Student: The target is bis(5'-nucleosyl)-tetraphosphatase (symmetrical) from Cardiobacterium, possibly one domain of it: MAILAIGDVHGHYEALLRLLDKAGYGDGDELWFVGDLVNRGPDSAGVLRFVHGLARKRVVLGNHDFSILVQAQRFPGNKLQASTLEVLQADDGEELIDGLRKFPLLYADTRLQTVMSHAGLFPQWSLEQGQAASAAVSAQLRGSGYRDFLREIFGNLPNQWSSELRGMDYWRFAVNAFCRMRYLNEDGSLNLEAKDKPKKTKGLQPWFSVAQTCGWRQLFGHWASLGLRTEGNIVCLDGGYAWGGQLAAYDVENRRLAATLSAK

The starting nanobody, numbered sequentially, is: QVQLQESGGGLVQAGGSLRLSCAASGSTSKIAATGWYRQAPGKEREFVAGIFRNGRTYYADSVKGRFTISRDNDTVYLQMNSLKPEDTAVYYCAAFEPNYRSDGYVTEYWGQGTQVTVSS

Here is the predicted structure of the unmutated complex.
């Protein structure tokens, strides 16, 4: 039995299947997904159906997964993503969305001393603080008030962590940290605007370059311009397939890439 | 290219009914959703009702129970009952199709609008 962690799929269902074949994925294997299952690619519904059908899986939500959840709360209007419309118009669209909202923002595996999140575990948070934040957001997404939660969750503020954050401020900070983080400002607050690779972004700190309260290995995606990378205990699995790069399957137990698939 | 033509607007007494039609022509096979929007003088355009290709419908809270959206082939209807003076607006039909281009946004088509006036 292998555990294969998969980078940002972005609706590329056929590419996902080819990658898994190349990696030798079979019955009894477990798949982990770093999020961003949807958007950009031509078959977000196919990716969701495949993931929902897996018996052995761990999935965390990315910012594009959150975007489809938010957009599904209203009828199409200004600047709707085409992949959102593709999913919503499918006969099983409601079921696909309902299953998606029930995935967490953080997965922790004690045996492997590994955490997975879409963007990374906020550096000031202990594992316990990260698990609590993920659970708090999941409670909103799973609860009867999830439509109100999704209606209000988008926003860039607060971007500074405080143990005094409550309610929507706490949830919004957590979603932004788990799903959108790349750089921190010098004071440790989230910078949600900078997306370029570290060499070109002066005055900002990559989140993984500051002291990490949690010492476990971290698997993440989100940062296509960073690309496939292992650096100490951090493993970025976003090879930027949606942008002409690579889709990656990472062997979690053996700590190496099992397969990659180039978009070109 | 998709062209949308609204019809069925007019003047009606409060409590009355109207049926709006949105006829789509051109390359309509990719339309995944069609909706009605309205704009009253001095206000922003607002959503009224919509229908997806799979038949699922959505309604603004202000019209639930009074308006019904339906589709027959390339024509989408809005049955408006129990009309109120607040429903007075220009009603626009819009159609949306997926676009798998690099910008990622849907293609939008809009009709020219039909006036609905509800007198007290």
């Amino acid at each position: 039995m292998a555990i294969l962690a998969i980078g940002d799929v972005h609706g590329h269902y056929e590419a996902l299947l080819r990658l898994l074949d190349k990696a030798g994925y079979g019955d009894g294997d477990e798949l982990w997904f770093v999020g961003d299952l949807v958007n950009r690619g031509p078959d977000s519904a196919g990716v969701l159906r495949f993931v929902h059908g897996l018996a052995r899986k761990r999935v965390v939500l990315g910012n594009h997964d959150f975007s489809i959840l938010v957009q599904a709360q209203r009828f199409p209007g200004n600047k709707l993503q085409a992949s959102t419309l593709e999913v919503l118009q499918a006969d099983d669209g409601e079921e696909l969305i309902d299953g998606l909202r029930k995935f967490p923002l953080l997965y922790a595996d004690t045996r492997l001393q590994t955490v997975m999140s879409h963007a990374g575990l906020f550096p000031q948070w202990s594992l316990e603080q990260g698990q609590a934040a993920s659970a708090a957001v999941s409670a909103q997404l799973r609860g009867s008030g999830y439509r109100d939660f999704l209606r209000e969750i988008f926003g860039n503020l607060p971007n500074q962590w405080s143990s005094e954050l409550r309610g929507m401020d706490y949830w919004r900070f957590a979603v932004n940290a788990f799903c959108r983080m790349r750089y921190l400002n010098e004071d440790g607050s989230l910078n949600l605007e900078a997306k370029d690779k570290p060499k070109k972004t002066k005055g900002l700190q990559p989140w993984f370059s500051v002291a990490q309260t949690c010492g476990w290995r971290q698997l993440f995606g989100h940062w296509a311009s960073l690309g496939l990378r292992t650096e100490g205990n951090i493993v970025c699995l976003d090879g930027g397939y949606a942008w002409g790069g690579q889709l990656a399957a990472y062997d979690v137990e053996n700590r190496r890439l099992a397969a990659t698939l180039s978009a070109k | 290219q998709v062209q949308l033509q609204e019809s069925g607007g007019g003047l009606v007494q409060a409590g009355g009914s109207l049926r709006l039609s949105c006829a789509a022509s051109g390359s309509t096979s990719k339309i995944a959703a069609t909706g009605w929007y309205r704009q009253a003088p001095g206000k922003e355009r607002e959503f009224v009702a919509g229908i997806f290709r799979n038949g699922r419908t959505y309604y603004a809270d202000s019209v639930k129970g009074r308006f019904t959206i339906s589709r027959d082939n390339d024509t989408v209807y809005l049955q408006m009952n129990s009309l109120k003076p607040e429903d007075t607006a220009v009603y626009y039909c819009a159609a949306f199709e997926p676009n798998y281009r690099s910008d990622g946004y849907v293609t939008e088509y809009w009709g020219q609008g039909t006036q609905v006036t509800v007198s007290s």

Tutor: All structures and binding outcomes here are computer predictions, not measurements.

Student: The first candidate has tyrosine in place of the binder's Arg53 and aspartate in place of its Tyr105. Arg53 touches the target's Gln89, and Tyr105 its Lys79 and Gln81. What is the expected binding outcome?

Tutor: Probably greatly diminished binding. No reliable pose emerges, so neither swap can be singled out. The starting design remains the incumbent, our best so far.

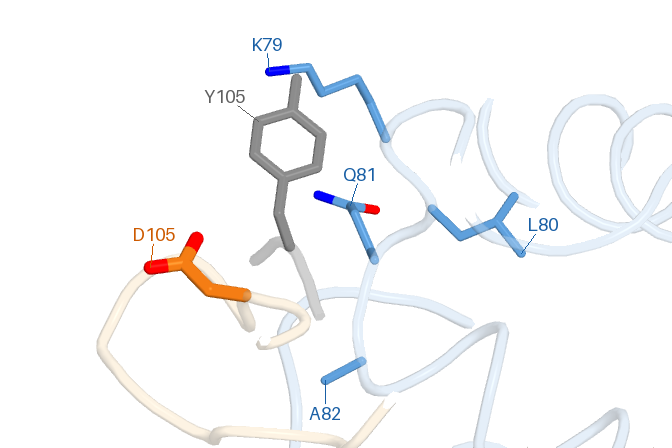
Aspartate in place of Tyr105 by Lys79 and Gln81, with the old side chain gray, the new orange and target residues blue. Throughout, dashed lines are the polar contacts of just the one model drawn; a bond that most other predictions lack is treated as absent in the text.

Student: How is predicted binding affected by isoleucine in place of Ser102, a CDR3 residue with no steady target contact?

Tutor: It isn't, really. Isoleucine finds no partner either, so its hydrophobic bulk probably goes unused. Serine stays.

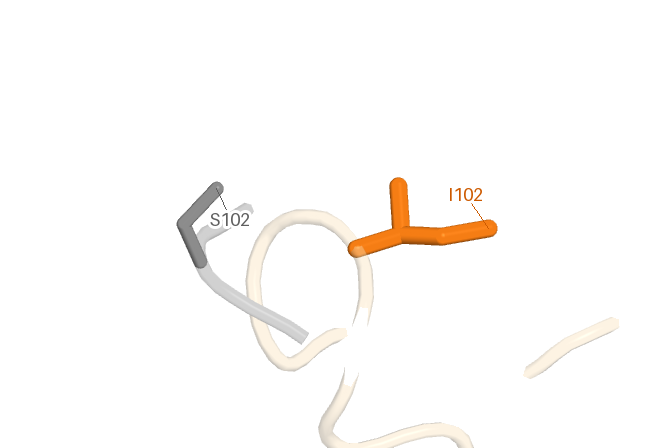
Isoleucine in place of Ser102, with the old binder laid onto the new pose and no target residue nearby.

Student: Next come tyrosine in place of Phe52 and phenylalanine in place of Tyr100. Phe52, in CDR2, meets the target's Phe75, Pro76, Leu85 and Leu88; Tyr100, in CDR3, its Pro42 and Glu86. Is modelled binding worse or better?

Tutor: Better, and both swaps enter the incumbent. Tyr52 keeps the same hydrophobic partners, while Phe100 adds the target's Gly41 and Ala82. Without a hydroxyl, that ring may settle more closely, though either swap could account for the gain.

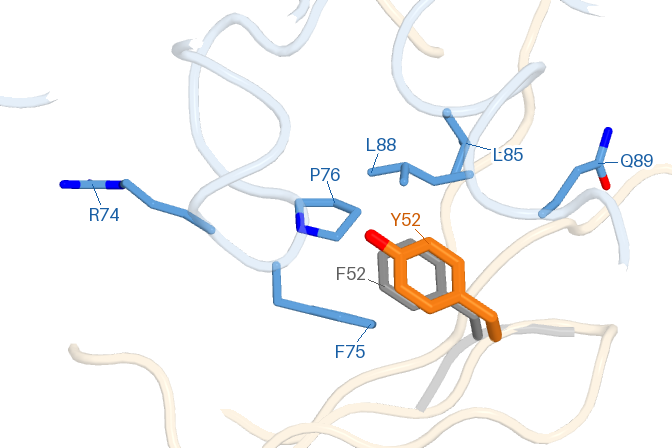
Tyrosine in place of Phe52 among the target's Phe75, Pro76, Leu85 and Leu88.

Student: Take proline in place of Gly35, which grazes the target's Phe75, and valine in place of Phe100, which rests on its Gly41, Pro42, Ala82 and Glu86. Is this a better predicted binder than the incumbent?

Tutor: No, a poorer one. Pro35 presses against Phe75, but Val100 has no steady contact. Valine may be too short, and proline may also strain the binder's backbone.

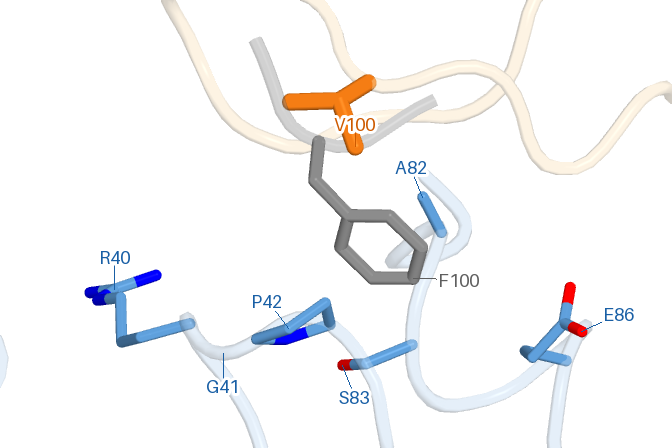
Valine in place of Phe100 near the target's Gly41, Pro42, Ala82 and Glu86.

Student: In CDR3, Asn99 brushes the target's Ala82, and Tyr105 lies against its Lys79 and Gln81. Determine whether computed binding rises with isoleucine in place of Asn99 and leucine in place of Tyr105.

Tutor: No, it falls. Ile99 still only brushes Ala82, and Leu105 keeps Lys79 but loses Gln81. A broad ring may span those long side chains better, although the swaps aren't separated.

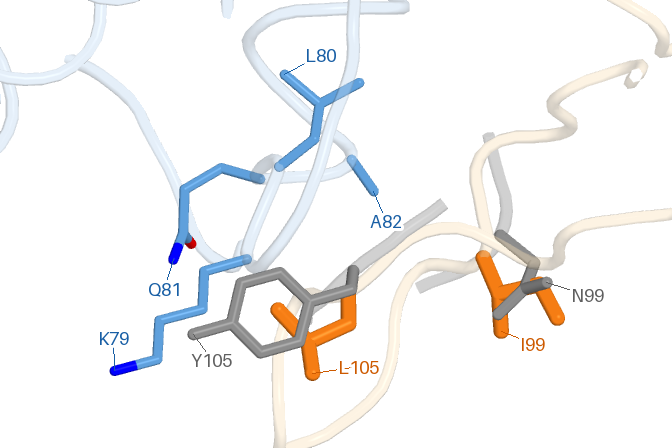
Leucine in place of Tyr105 and isoleucine in place of Asn99, with the target's Lys79, Gln81 and Ala82.

Student: What is the expected outcome of glutamate in place of Phe100, the ring on the target's Gly41, Pro42, Ala82 and Glu86?

Tutor: Probably diminished binding. Glu100 makes no steady contact, and a new salt bridge from the binder's Asp103 to the target's Arg40 doesn't compensate. The likely cost is lost ring packing, perhaps with repulsion from Glu86.

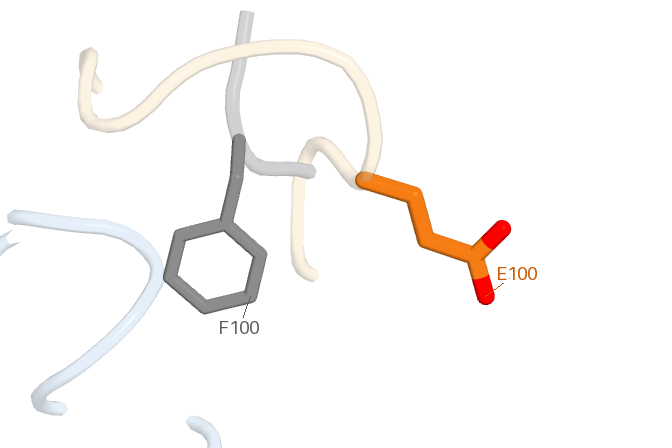
Glutamate in place of Phe100, with the old binder laid onto the new pose and no target residue nearby.

Student: How is predicted binding affected by valine in place of Gly35, at the edge of the target's Phe75, with methionine in place of Phe100, on that same Gly41, Pro42, Ala82 and Glu86 patch?

Tutor: Very negatively. Val35 contacts Phe75, while Met100 retains only Ala82. A flexible chain may substitute poorly for a flat ring, and valine may crowd its neighbours; the blame can't be divided.

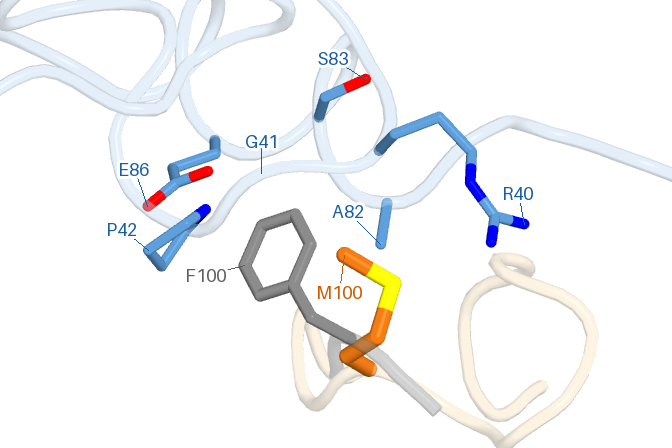
Methionine in place of Phe100 near the target's Pro42, Ala82 and Glu86.

Student: Tyr58, in CDR2, leans on the target's Phe75. Is modelled binding worse or better with phenylalanine in place of it?

Tutor: Neither; about unchanged. Phe58 keeps Phe75 and adds the target's Arg74, while the binder's Arg56 loses its hydrogen bond to the backbone of the target's Leu88. The hydroxyl seems dispensable, but the incumbent stands.

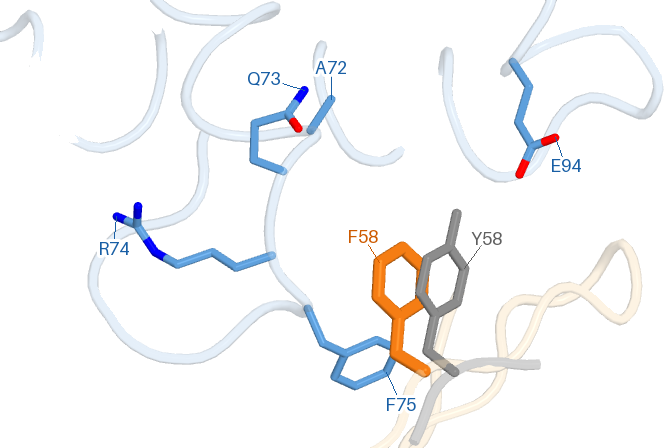
Phenylalanine in place of Tyr58 beside the target's Arg74 and Phe75.

Student: Ala32, in CDR1, sits against the target's Leu85 and Gln89. Does glycine in place of it make a better predicted binder?

Tutor: Yes, and it becomes the incumbent. Gly32 hardly reaches either residue, and Arg56's hydrogen bond to the target's Leu88 goes, so contacts don't explain the gain. Perhaps glycine relieves crowding or lets the loop relax.

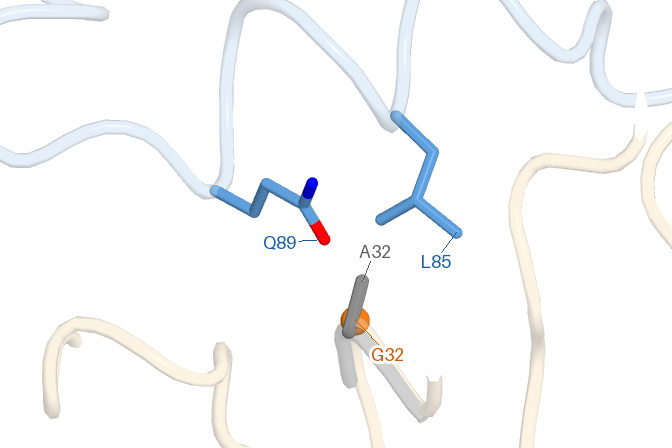
Glycine in place of Ala32 by the target's Leu85 and Gln89.

Student: In this incumbent, Ser102 has a backbone hydrogen bond to the target's Arg40. Determine whether computed binding rises with threonine in place of Ser102.

Tutor: No, it stays about flat. Thr102 has no steady contact, suggesting that bond contributes little. Serine is kept.

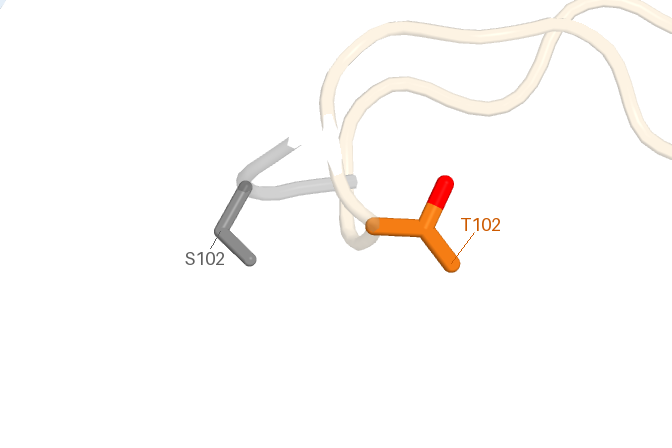
Threonine in place of Ser102, with no target residue close enough to draw.

Student: What is the expected outcome of threonine in place of Tyr58, whose ring touches the target's Phe75?

Tutor: Probably improved binding, so Thr58 is carried forward. It only skims Phe75, and the contacts offer no clear explanation. A ring appears unnecessary here, and threonine's branched shape may suit the binder's beta strand.

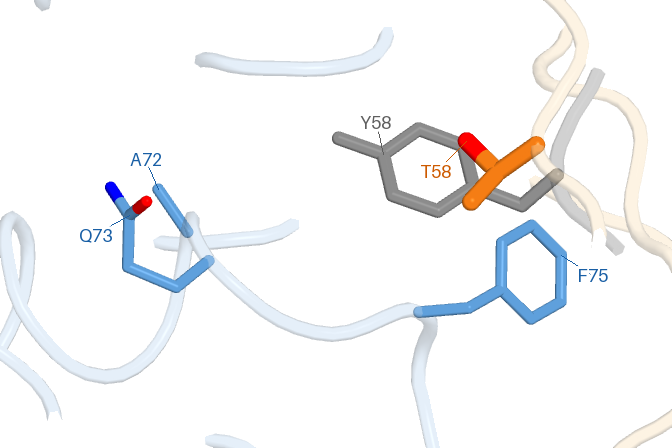
Threonine in place of Tyr58 near the target's Ala72, Gln73 and Phe75.

Student: Val106, in CDR3, makes a backbone-to-backbone hydrogen bond with the target's Leu80 and nestles against its Leu80 and Leu85. How is predicted binding affected by alanine in place of Val106?

Tutor: Negatively. Ala106 keeps the bond and the Leu80 contact but loses Leu85. Valine's extra carbons probably fill the space between the leucines.

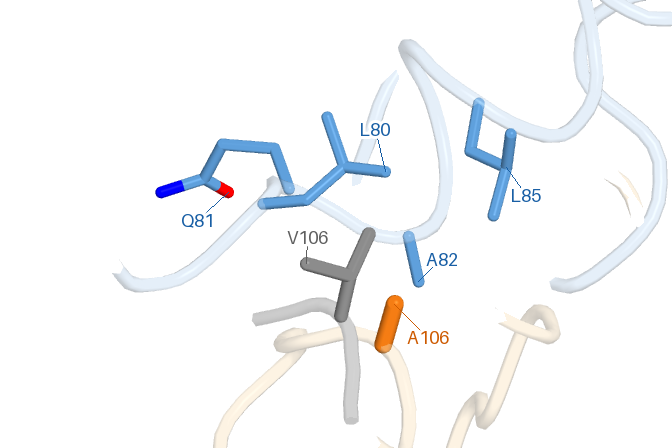
Alanine in place of Val106 by the target's Leu80 and Leu85.

Student: Gly32 lightly touches the target's Leu85 and Gln89, and Gly35 its Phe75. Is modelled binding worse or better with histidine in place of Gly32 and serine in place of Gly35?

Tutor: Much worse. His32 meets Leu85, Ser35 still only grazes Phe75, and the binder's Phe96 loses the target's Pro76. Crowding at 32 would fit glycine's advantage over alanine, but serine may contribute too.

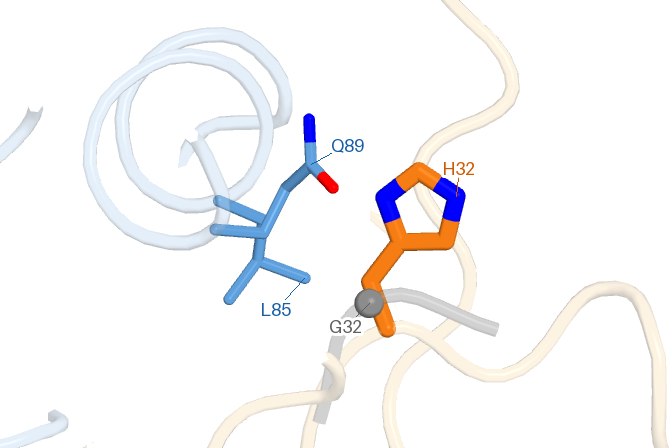
Histidine in place of Gly32 beside the target's Leu85 and Gln89.

Student: Ala33, in CDR1, contacts the target's Phe75. Does tyrosine in place of it give a better predicted binder than the incumbent?

Tutor: No, a far poorer one, with no dependable pose. Presumably there is room for a methyl group beside Phe75, but not for a ring.

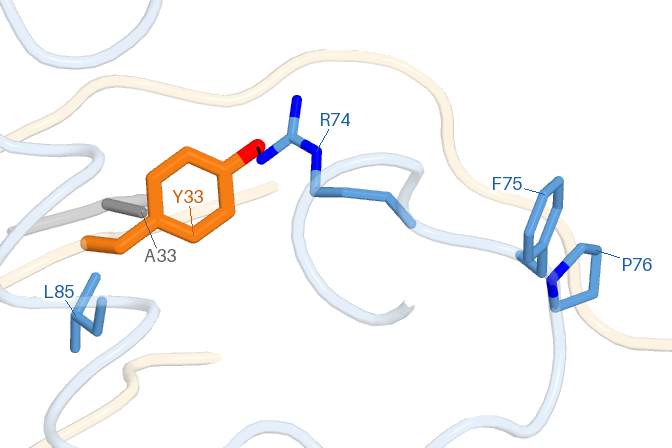
Tyrosine in place of Ala33, with the target's Phe75, Pro76 and Leu85.

Student: Gly50, in CDR2, just reaches the target's Phe75. Determine whether computed binding rises with tyrosine in place of Gly50.

Tutor: No, it falls sharply. The pose shifts, Tyr50 meets the target's Arg74, and the binder's Ala33, Phe47 and Tyr52 all lose Phe75. The new ring probably fills the hollow that Phe75 occupied.

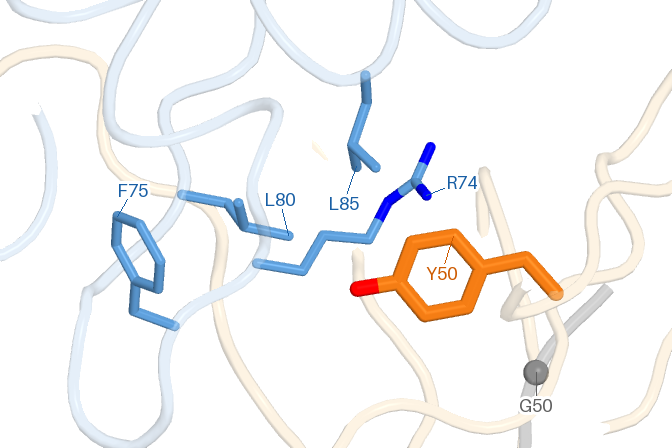
Tyrosine in place of Gly50 near the target's Arg74 and Phe75.

Student: What is the expected outcome of aspartate in place of Tyr52, which contacts the target's Phe75, Pro76, Leu85 and Leu88?

Tutor: Probably greatly diminished binding, and the pose is uncertain. Phenylalanine and tyrosine both cover this hydrophobic patch; a short, charged side chain likely cannot, and would be costly to bury.

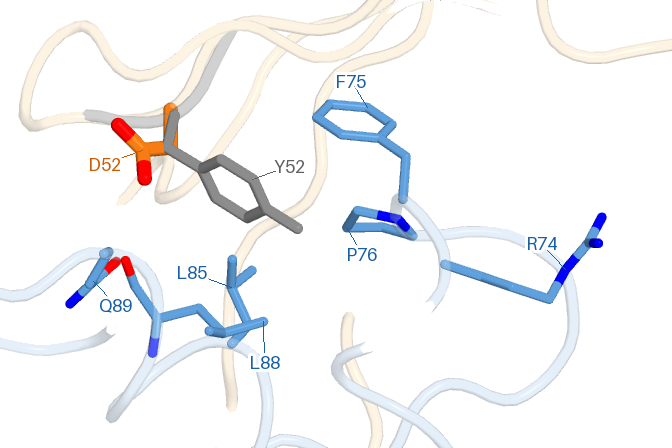
Aspartate in place of Tyr52, laid onto the earlier design's pose among the target's Phe75, Pro76, Leu85 and Leu88.

Student: How is predicted binding affected by aspartate in place of Val106, which touches the target's Leu80 and Leu85 and bonds to Leu80's backbone?

Tutor: Very negatively. Asp106 touches Leu85 but loses both the packing and the hydrogen bond with Leu80. A charge between leucines seems to disturb the backbone pairing that alanine preserved.

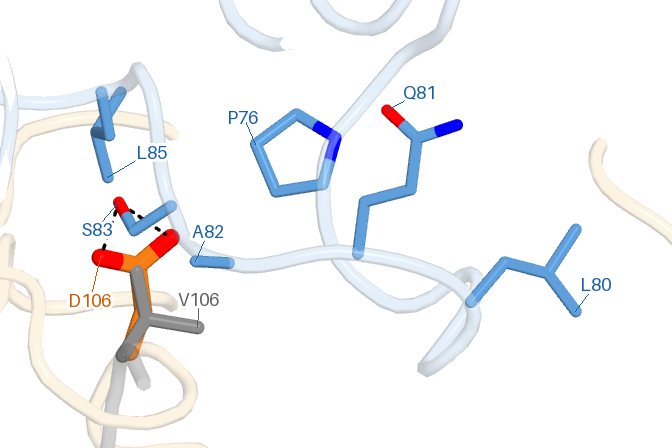
Aspartate in place of Val106 near the target's Leu80 and Leu85.

Student: Which design is best overall?

Tutor: The one with Gly32, Tyr52, Thr58 and Phe100. It has a confidently modelled interface and is predicted to bind far better than the start: QVQLQESGGGLVQAGGSLRLSCAASGSTSKIGATGWYRQAPGKEREFVAGIYRNGRTTYADSVKGRFTISRDNDTVYLQMNSLKPEDTAVYYCAAFEPNFRSDGYVTEYWGQGTQVTVSS

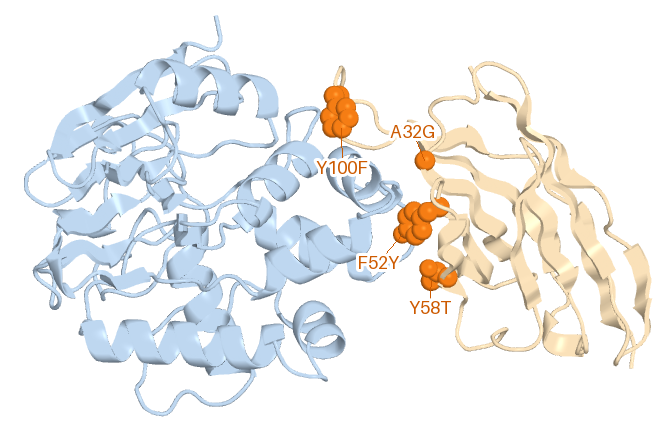
The final complex, target pale blue and binder pale orange, with side chains that differ from the start as orange spheres.

Student: What does this target want from a binder?

Tutor: The predictions favor a hollow for the target's Phe75, lined by the binder's Ala33, Phe47, Tyr52 and Phe96, with glycine kept at 50. They also favor glycine at 32 and threonine at 58, so more contact isn't always better. Glycine at 35 is the cautious choice, though it is never swapped alone.

They favor an aromatic ring at 52 against the target's Phe75, Pro76, Leu85 and Leu88, and another at 100, with phenylalanine covering its Gly41, Pro42, Ala82, Ser83 and Glu86. Valine suits 106, between the target's Leu80 and Leu85. Tyr105 looks worth keeping, on evidence from paired swaps only, while 102 seems tolerant.

The binder's Tyr37, Asn54, Gly104 and Val106 hydrogen-bond to the target's backbone, and its Arg56 forms a salt bridge with the target's Glu94, though the worth of these links isn't isolated. The clearest things to avoid are bulky rings at 33 and 50, and negative charge at 52, 100 and 106.